Editing a minibinder against a bacterial ester cyclase

The target is a bacterial ester cyclase. Its site combines a hydrophobic stretch of helix, neighboring loops and a short strand near the C-terminus.

Target sequence: MSADDNKALVRRYIQEVWDKKNSAACDEFLASNNQRHLSPNATPLNREGQKQRLAGIRSAFPDISLTLEEIIAEGDRVAFRSTIRGTHQKIFLGIAPTGRQVTVSLLDIVRVENSRFVEHWGGPDFLDWLRQLGAVVSASQE

Starting minibinder, 77 residues: LPPKVKILEKKGDDYHVEIRLGDKATEADLKAFAPPKIVRVNGVDFVVVLQVHGHNAFFILQDKKTKDLFVVVIPLN

Predicted starting complex, target first:
Amino acid sequence: MSADDNKALVRRYIQEVWDKKNSAACDEFLASNNQRHLSPNATPLNREGQKQRLAGIRSAFPDISLTLEEIIAEGDRVAFRSTIRGTHQKIFLGIAPTGRQVTVSLLDIVRVENSRFVEHWGGPDFLDWLRQLGAVVSASQE
Amino acid sequence: LPPKVKILEKKGDDYHVEIRLGDKATEADLKAFAPPKIVRVNGVDFVVVLQVHGHNAFFILQDKKTKDLFVVVIPLN
Repeated sequence: MSADDNKALVRRYIQEVWDKKNSAACDEFLASNNQRHLSPNATPLNREGQKQRLAGIRSAFPDISLTLEEIIAEGDRVAFRSTIRGTHQKIFLGIAPTGRQVTVSLLDIVRVENSRFVEHWGGPDFLDWLRQLGAVVSASQE
Repeated sequence: LPPKVKILEKKGDDYHVEIRLGDKATEADLKAFAPPKIVRVNGVDFVVVLQVHGHNAFFILQDKKTKDLFVVVIPLN
């Protein structure tokens, strides 16, 4: 697929999964063995793991929305910058709702094979997300 | 060894927390923490959650009564 085709795939993914708030639509866009790398120190999420993660986010932030800010592609890779906005209204990662509104930047890279995502790096600025929920941040002291 | 989290004291709006994460903590050690946990110090309960993103462990702590939230960021390797 061309770089333009791969960008169009990412735009349609955002429309179907995020705009329509439908994590089940991931079955159309992610390969079943897709590898979502949130950390090199953790096992990547496959398609079902990513669906569960998105469902958890939507449950905690029912008004969540994603805006695509920039998108570039080369070869089989697409890089995109996005913004998510939402209000913390239900349990998130075990944390009771704070009622706070968040605006969080995301940077993502996906690798495309056969019109499906097979690898995914990046995501939300997680520390900034926690700060916006009201977390006071400290470095470790041993 | 699994991480150990201990809330030492609260001074005003600040919490003094001890977290022990071995120099070579593995993914298995982090999973053994089994979040979320309740940690009780001097009659105060905290919910403690561990998340791993990028090259960091994020120990997210919430006072169960006040809902005050804070995070300790510990680099992994």

The target's helical patch presents Phe126, Leu127, Leu130 and Leu133, and its strand runs from Val136 to Ser138. Its loops contribute Leu38 to Thr43, Leu93 to Ala96, and the residues flanking that strand. All structures and outcomes here are computed, not measured. Each design makes one edit to the parent sequence, meaning the best binder so far, and is compared with it.

1. Problem: The binder's Phe58, in strand 6, rests against the target's Phe126 and Leu127. What does F58V do? Solution: Computed binding goes down sharply, and the starting design remains the parent sequence. No reliable bound arrangement emerges, so new contacts cannot be assigned. Valine is probably too short to cover the hydrophobic surface that the ring reaches.

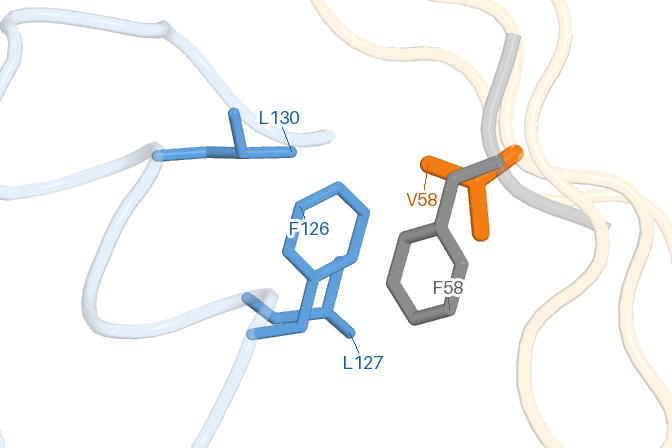
F58V, with the old side chain in gray, the new one in orange, and target residues Phe126, Leu127 and Leu130 in blue. Dashes in these pictures mark polar contacts in a single prediction; some don't hold up in repeat predictions, and the text doesn't count them.

2. Problem: Leu69, in binder strand 7, touches the target's Ile95, Leu133 and Ala135 and pairs its backbone with that of target Val136. How does L69K fare? Solution: It ranks far lower and is dropped. The binder's placement becomes uncertain, plausibly because lysine brings a charge into nonpolar surroundings.

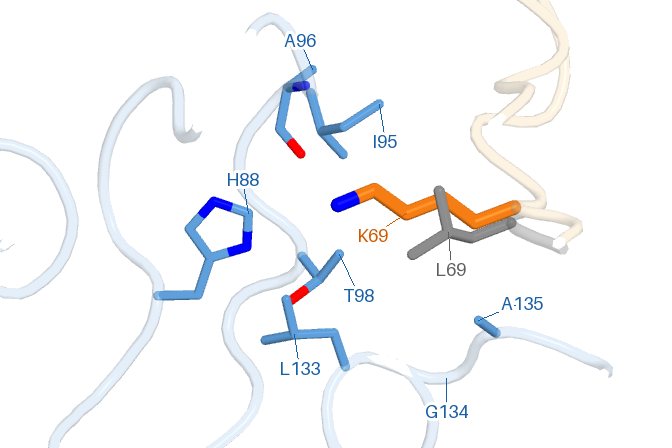
L69K overlaid on the parent pose, among target residues including Ile95, Leu133 and Ala135.

3. Problem: Next along that strand, the binder's Phe70 lies against target Val136. What follows when F70Y adds a hydroxyl? Solution: The modelled interaction gets stronger, and F70Y joins the parent sequence. Tyr70 keeps the same contact, while elsewhere binder Glu27 gains packing against target Thr43. The retained ring likely preserves the fit, though the contacts show no direct role for the hydroxyl.

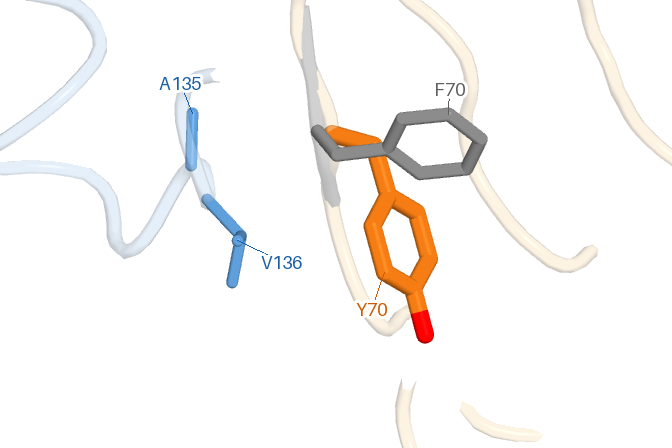
F70Y beside target Ala135 and Val136.

4. Problem: Ile19, in binder strand 2, only grazes the target's Glu142. What is the effect of I19E? Solution: The edit is predicted to destabilize the complex greatly and is discarded. No dependable pose is found. Glutamate might disturb the binder's own hydrophobic packing or repel target Glu142, but so faint a contact cannot settle the cause.

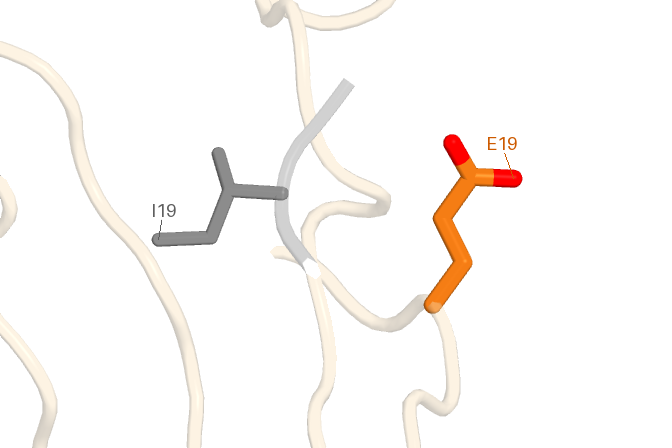
I19E overlaid on the parent pose, with no target residue close enough to draw.

5. Problem: Val52, in binder strand 5, brushes the target's Ser39 and Asn41. How does the longer side chain of V52M compare? Solution: It is computed to be strongly unfavorable, so valine stays. The bound position is unresolved. One possibility is that the strand depends on valine's size and branched shape.

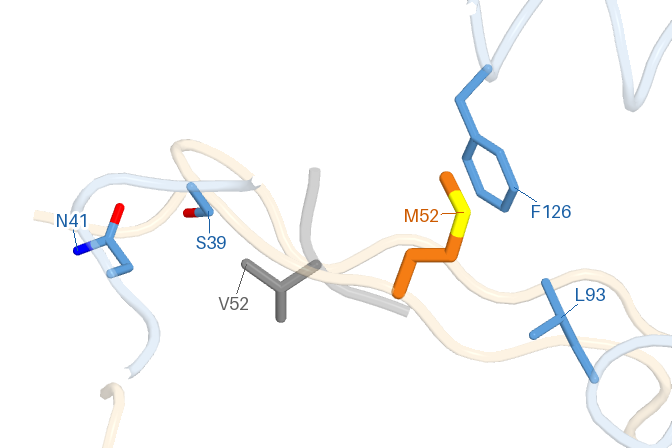
V52M overlaid on the parent pose, near target Ser39, Asn41, Leu93 and Phe126.

6. Problem: Gln62, in binder strand 6, contacts the target's Ile95 and Ala96 and hydrogen-bonds to the latter's backbone. What happens with Q62M? Solution: The modelled interaction gets much weaker, and the edit is left behind. The new contacts are uncertain. Methionine has a similar length but no amide, which suggests that the hydrogen bond matters.

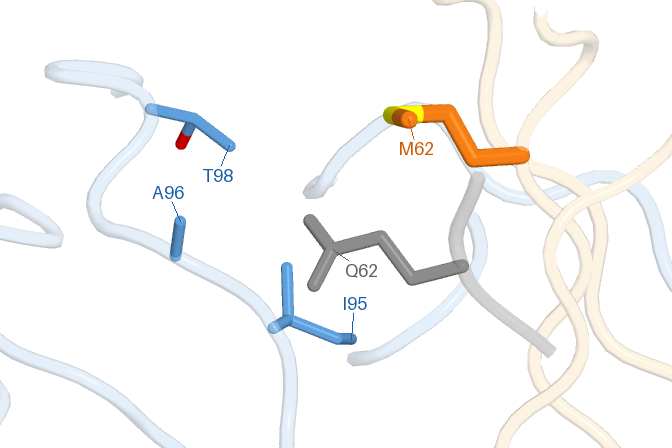
Q62M with target Ile95, Ala96 and Thr98.

7. Problem: V52A shortens the binder valine that lightly touches target Ser39 and Asn41. Which way does computed binding move? Solution: It goes down steeply, leaving the parent sequence unchanged. Again there is no trustworthy pose. With both a longer and a shorter replacement disfavored, valine may be shaping the binder itself, since side chains branched at the beta carbon suit strands.

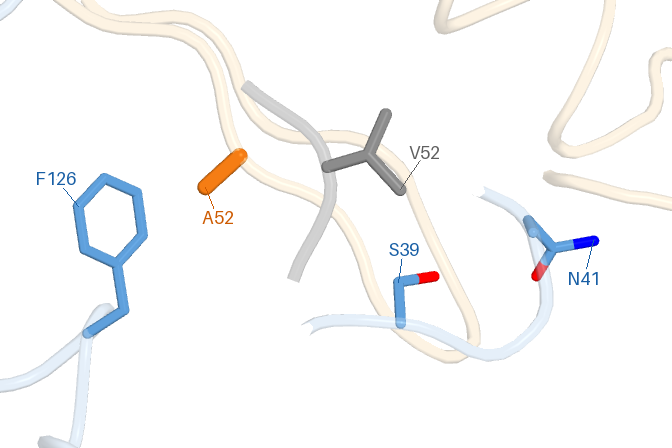
V52A overlaid on the parent pose, near target Ser39, Asn41 and Phe126.

8. Problem: F58M puts a flexible nonpolar chain where the binder's ring meets target Phe126 and Leu127. Where does this design rank? Solution: Far lower, so Phe58 is retained. Met58 reaches only target Phe126. Binder His55 gains a hydrogen bond to target Asn41, but binder Gly54 loses its backbone bond to target Leu38, and binder Leu76 leaves target Asn41. Taken with F58V, this suggests that the ring's breadth is needed to seat the binder.

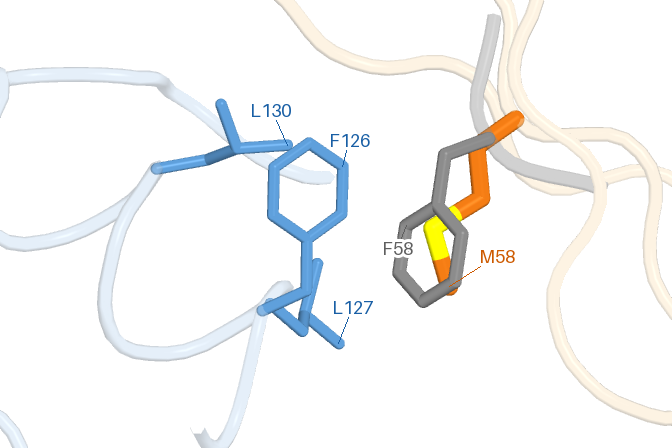
F58M with target Phe126, Leu127 and Leu130.

9. Problem: The binder's Gln62 lies against target Ile95 and hydrogen-bonds to target Ala96. What does the branched, nonpolar side chain of Q62L bring? Solution: The edit is computed to be highly unfavorable and is not kept. The binder cannot be placed with confidence. Leucine, like methionine, lacks the amide that probably fastens this position to the target's loop.

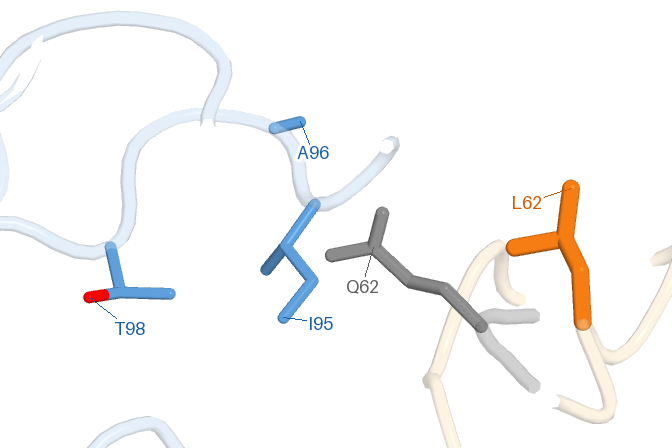
Q62L with target Ile95, Ala96 and Thr98.

10. Problem: Val72, in binder strand 7, contacts target Ser140. How does the complex respond to V72P? Solution: Proline is predicted to destabilize it severely, and valine remains. No convincing pose results. Proline lacks a backbone NH and restricts the chain's geometry, so it likely distorts the stretch where binder Val71 and Val73 pair with the target's backbone.

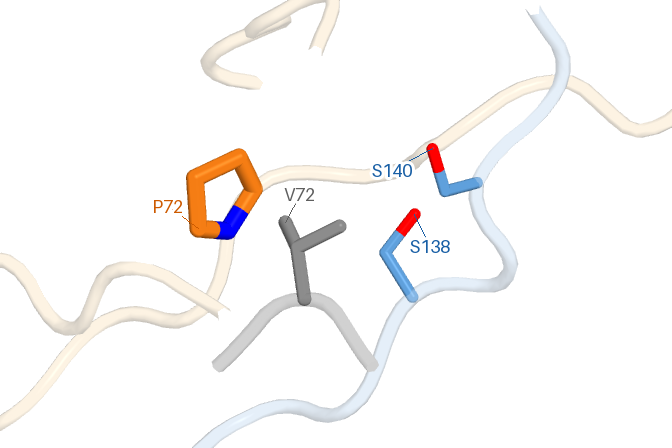
V72P overlaid on the parent pose, beside target Ser138 and Ser140.

11. Problem: The binder's Leu69 sits among target Ile95, Leu133 and Ala135. What comes of L69V, which is nonpolar but one carbon smaller? Solution: Computed binding goes down by a wide margin, and the edit is set aside. The pose is too uncertain to give contacts. Alongside L69K, this implies that the position needs leucine's reach as well as its hydrophobicity.

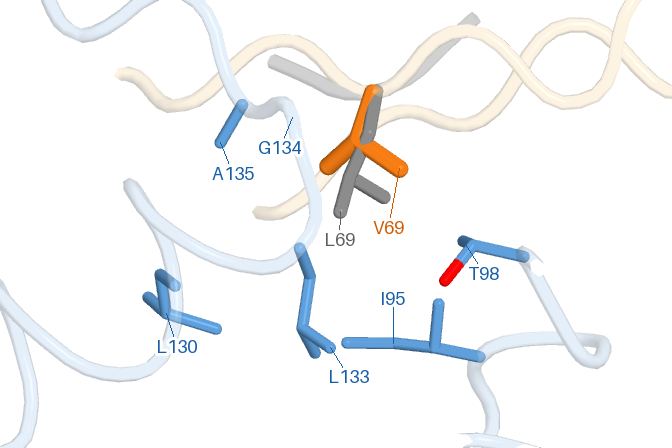
L69V among target residues including Ile95, Leu130, Leu133 and Ala135.

12. Problem: L69K now appears in a binder carrying Tyr70, replacing the leucine that meets target Ile95, Leu133 and Ala135. What is the result in this setting? Solution: The design ranks far lower than the parent sequence, which keeps Leu69. It has no credible pose, presumably again because burying a charge here is costly.

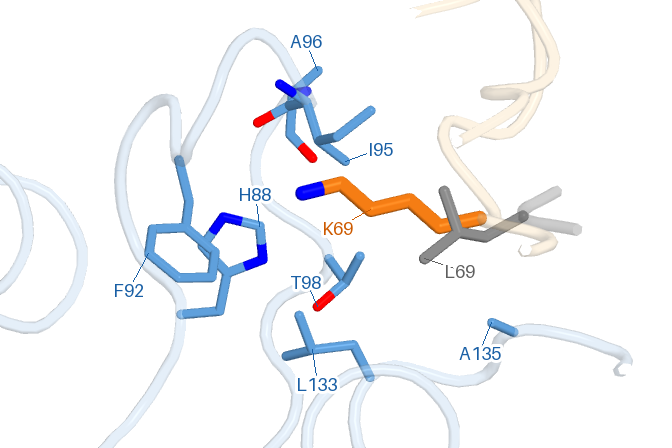
L69K overlaid on the parent pose, near target residues including Phe92, Ile95 and Leu133.

13. Problem: Gly54, in a binder loop, uses its backbone to hydrogen-bond with the target's Leu38 and Ser39. What does adding a side chain through G54S do? Solution: The modelled interaction gets far weaker, so glycine stays. The binding geometry is left in doubt. The loop may need backbone angles that favor glycine, or may have no room for serine.

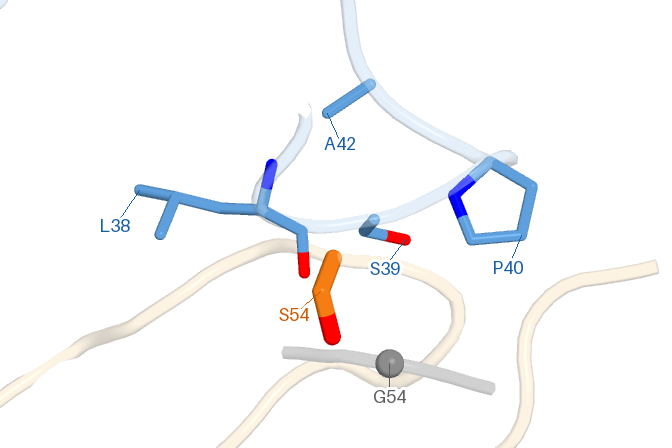
G54S overlaid on the parent pose, with target Leu38, Ser39, Pro40 and Ala42.

14. Problem: Ile60, in binder strand 6, touches the target's Ile95, Phe126 and Leu130. How does I60K turn out? Solution: It is predicted to destabilize the complex heavily and is rejected. No well-defined pose remains. Lysine would probably have to shed water among these nonpolar residues, with no opposite charge to compensate.

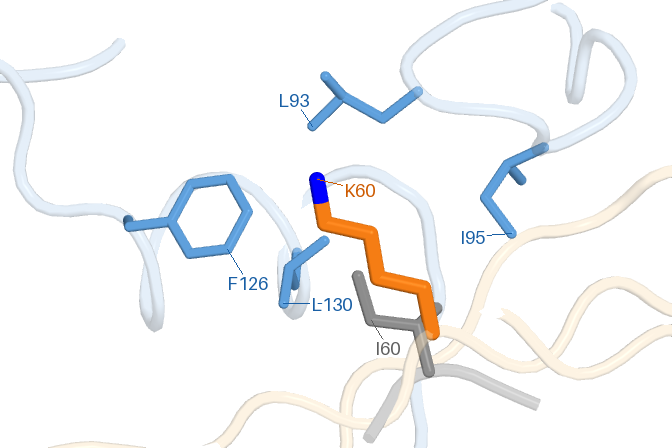
I60K overlaid on the parent pose, with target Leu93, Ile95, Phe126 and Leu130.

15. Problem: Leu76, in the binder's C-terminal loop, leans on target Asn41. What happens when L76I moves the side chain's branch point? Solution: Computed binding goes down, and leucine is kept. Ile76 still touches target Asn41, but binder Glu27 loses its packing against target Ala42 and its hydrogen bonds to target Thr43. The altered shape may shift how the binder meets this loop.

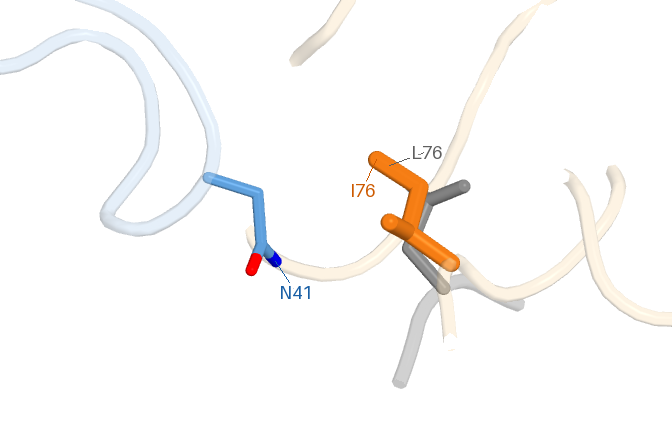
L76I beside target Asn41.

16. Problem: Phe33, in a binder loop, has no consistent contact with the target. What does F33Y change? Solution: The modelled interaction gets much stronger, and the edit is carried forward. Tyr33 settles against the target's Leu38 and Ala42. Binder Asp13 gains hydrogen bonds to target Thr43, and the backbone of binder Val5 gains one to target Ser140. Meanwhile, binder Glu27 gives up its contact with target Ala42 and its hydrogen bonds to target Thr43. The hydroxyl has no evident partner on the target, so the benefit may come from a wider adjustment of the interface.

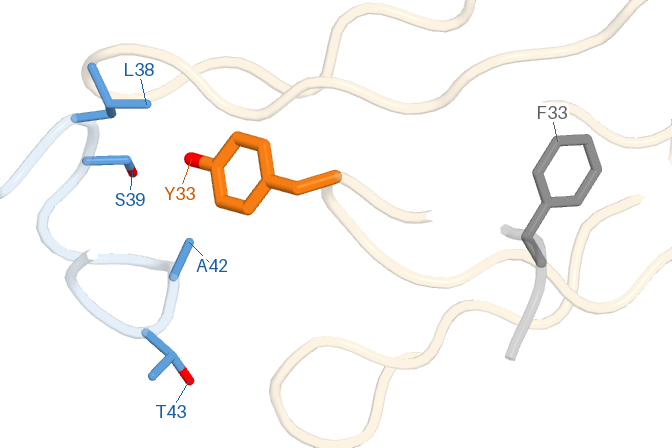
F33Y, with the earlier binder overlaid on the new pose, near target Leu38, Ser39, Ala42 and Thr43.

The best design overall carries F70Y and F33Y. It ranks far higher than the starting binder, and its interface is predicted with confidence.

Final sequence: LPPKVKILEKKGDDYHVEIRLGDKATEADLKAYAPPKIVRVNGVDFVVVLQVHGHNAFFILQDKKTKDLYVVVIPLN

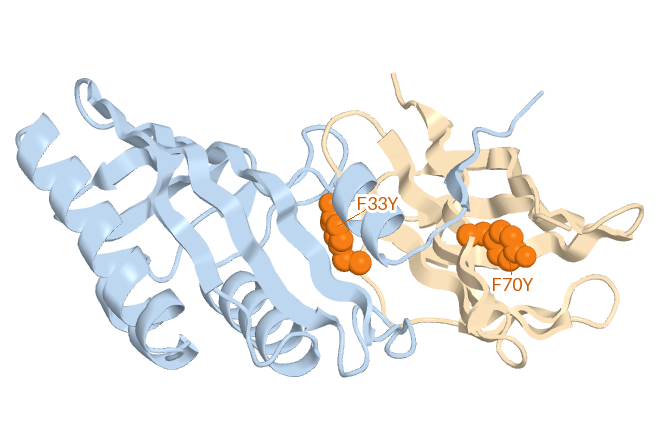
The whole final complex, with the target in pale blue, the binder in pale orange, and the F33Y and F70Y side chains as orange spheres.

Against this target, the predictions favor a well-fitted hydrophobic center: an aromatic ring at binder Phe58 and sizable aliphatic side chains at binder Ile60 and Leu69, together covering the target's helical patch and Ile95. Beside it, binder Leu69, Val71 and Val73 need a regular strand backbone to pair with target Val136 and Ser138.

Around that center, the predictions favor the amide of binder Gln62 for the backbone of target Ala96, and binder Val52, Gly54 and Leu76 along the target's Leu38 to Thr43 loop. Tyrosine is preferred to phenylalanine at binder position 70, against target Val136, and especially at position 33, against target Leu38 and Ala42.

In the binder, the predictions argue against lysine at 60 or 69, glutamate at 19, smaller side chains at 58 or 69, nonpolar replacements at 62 and proline at 72. Light contact is no guarantee that a position is free to change, as binder Ile19 and Val52 illustrate.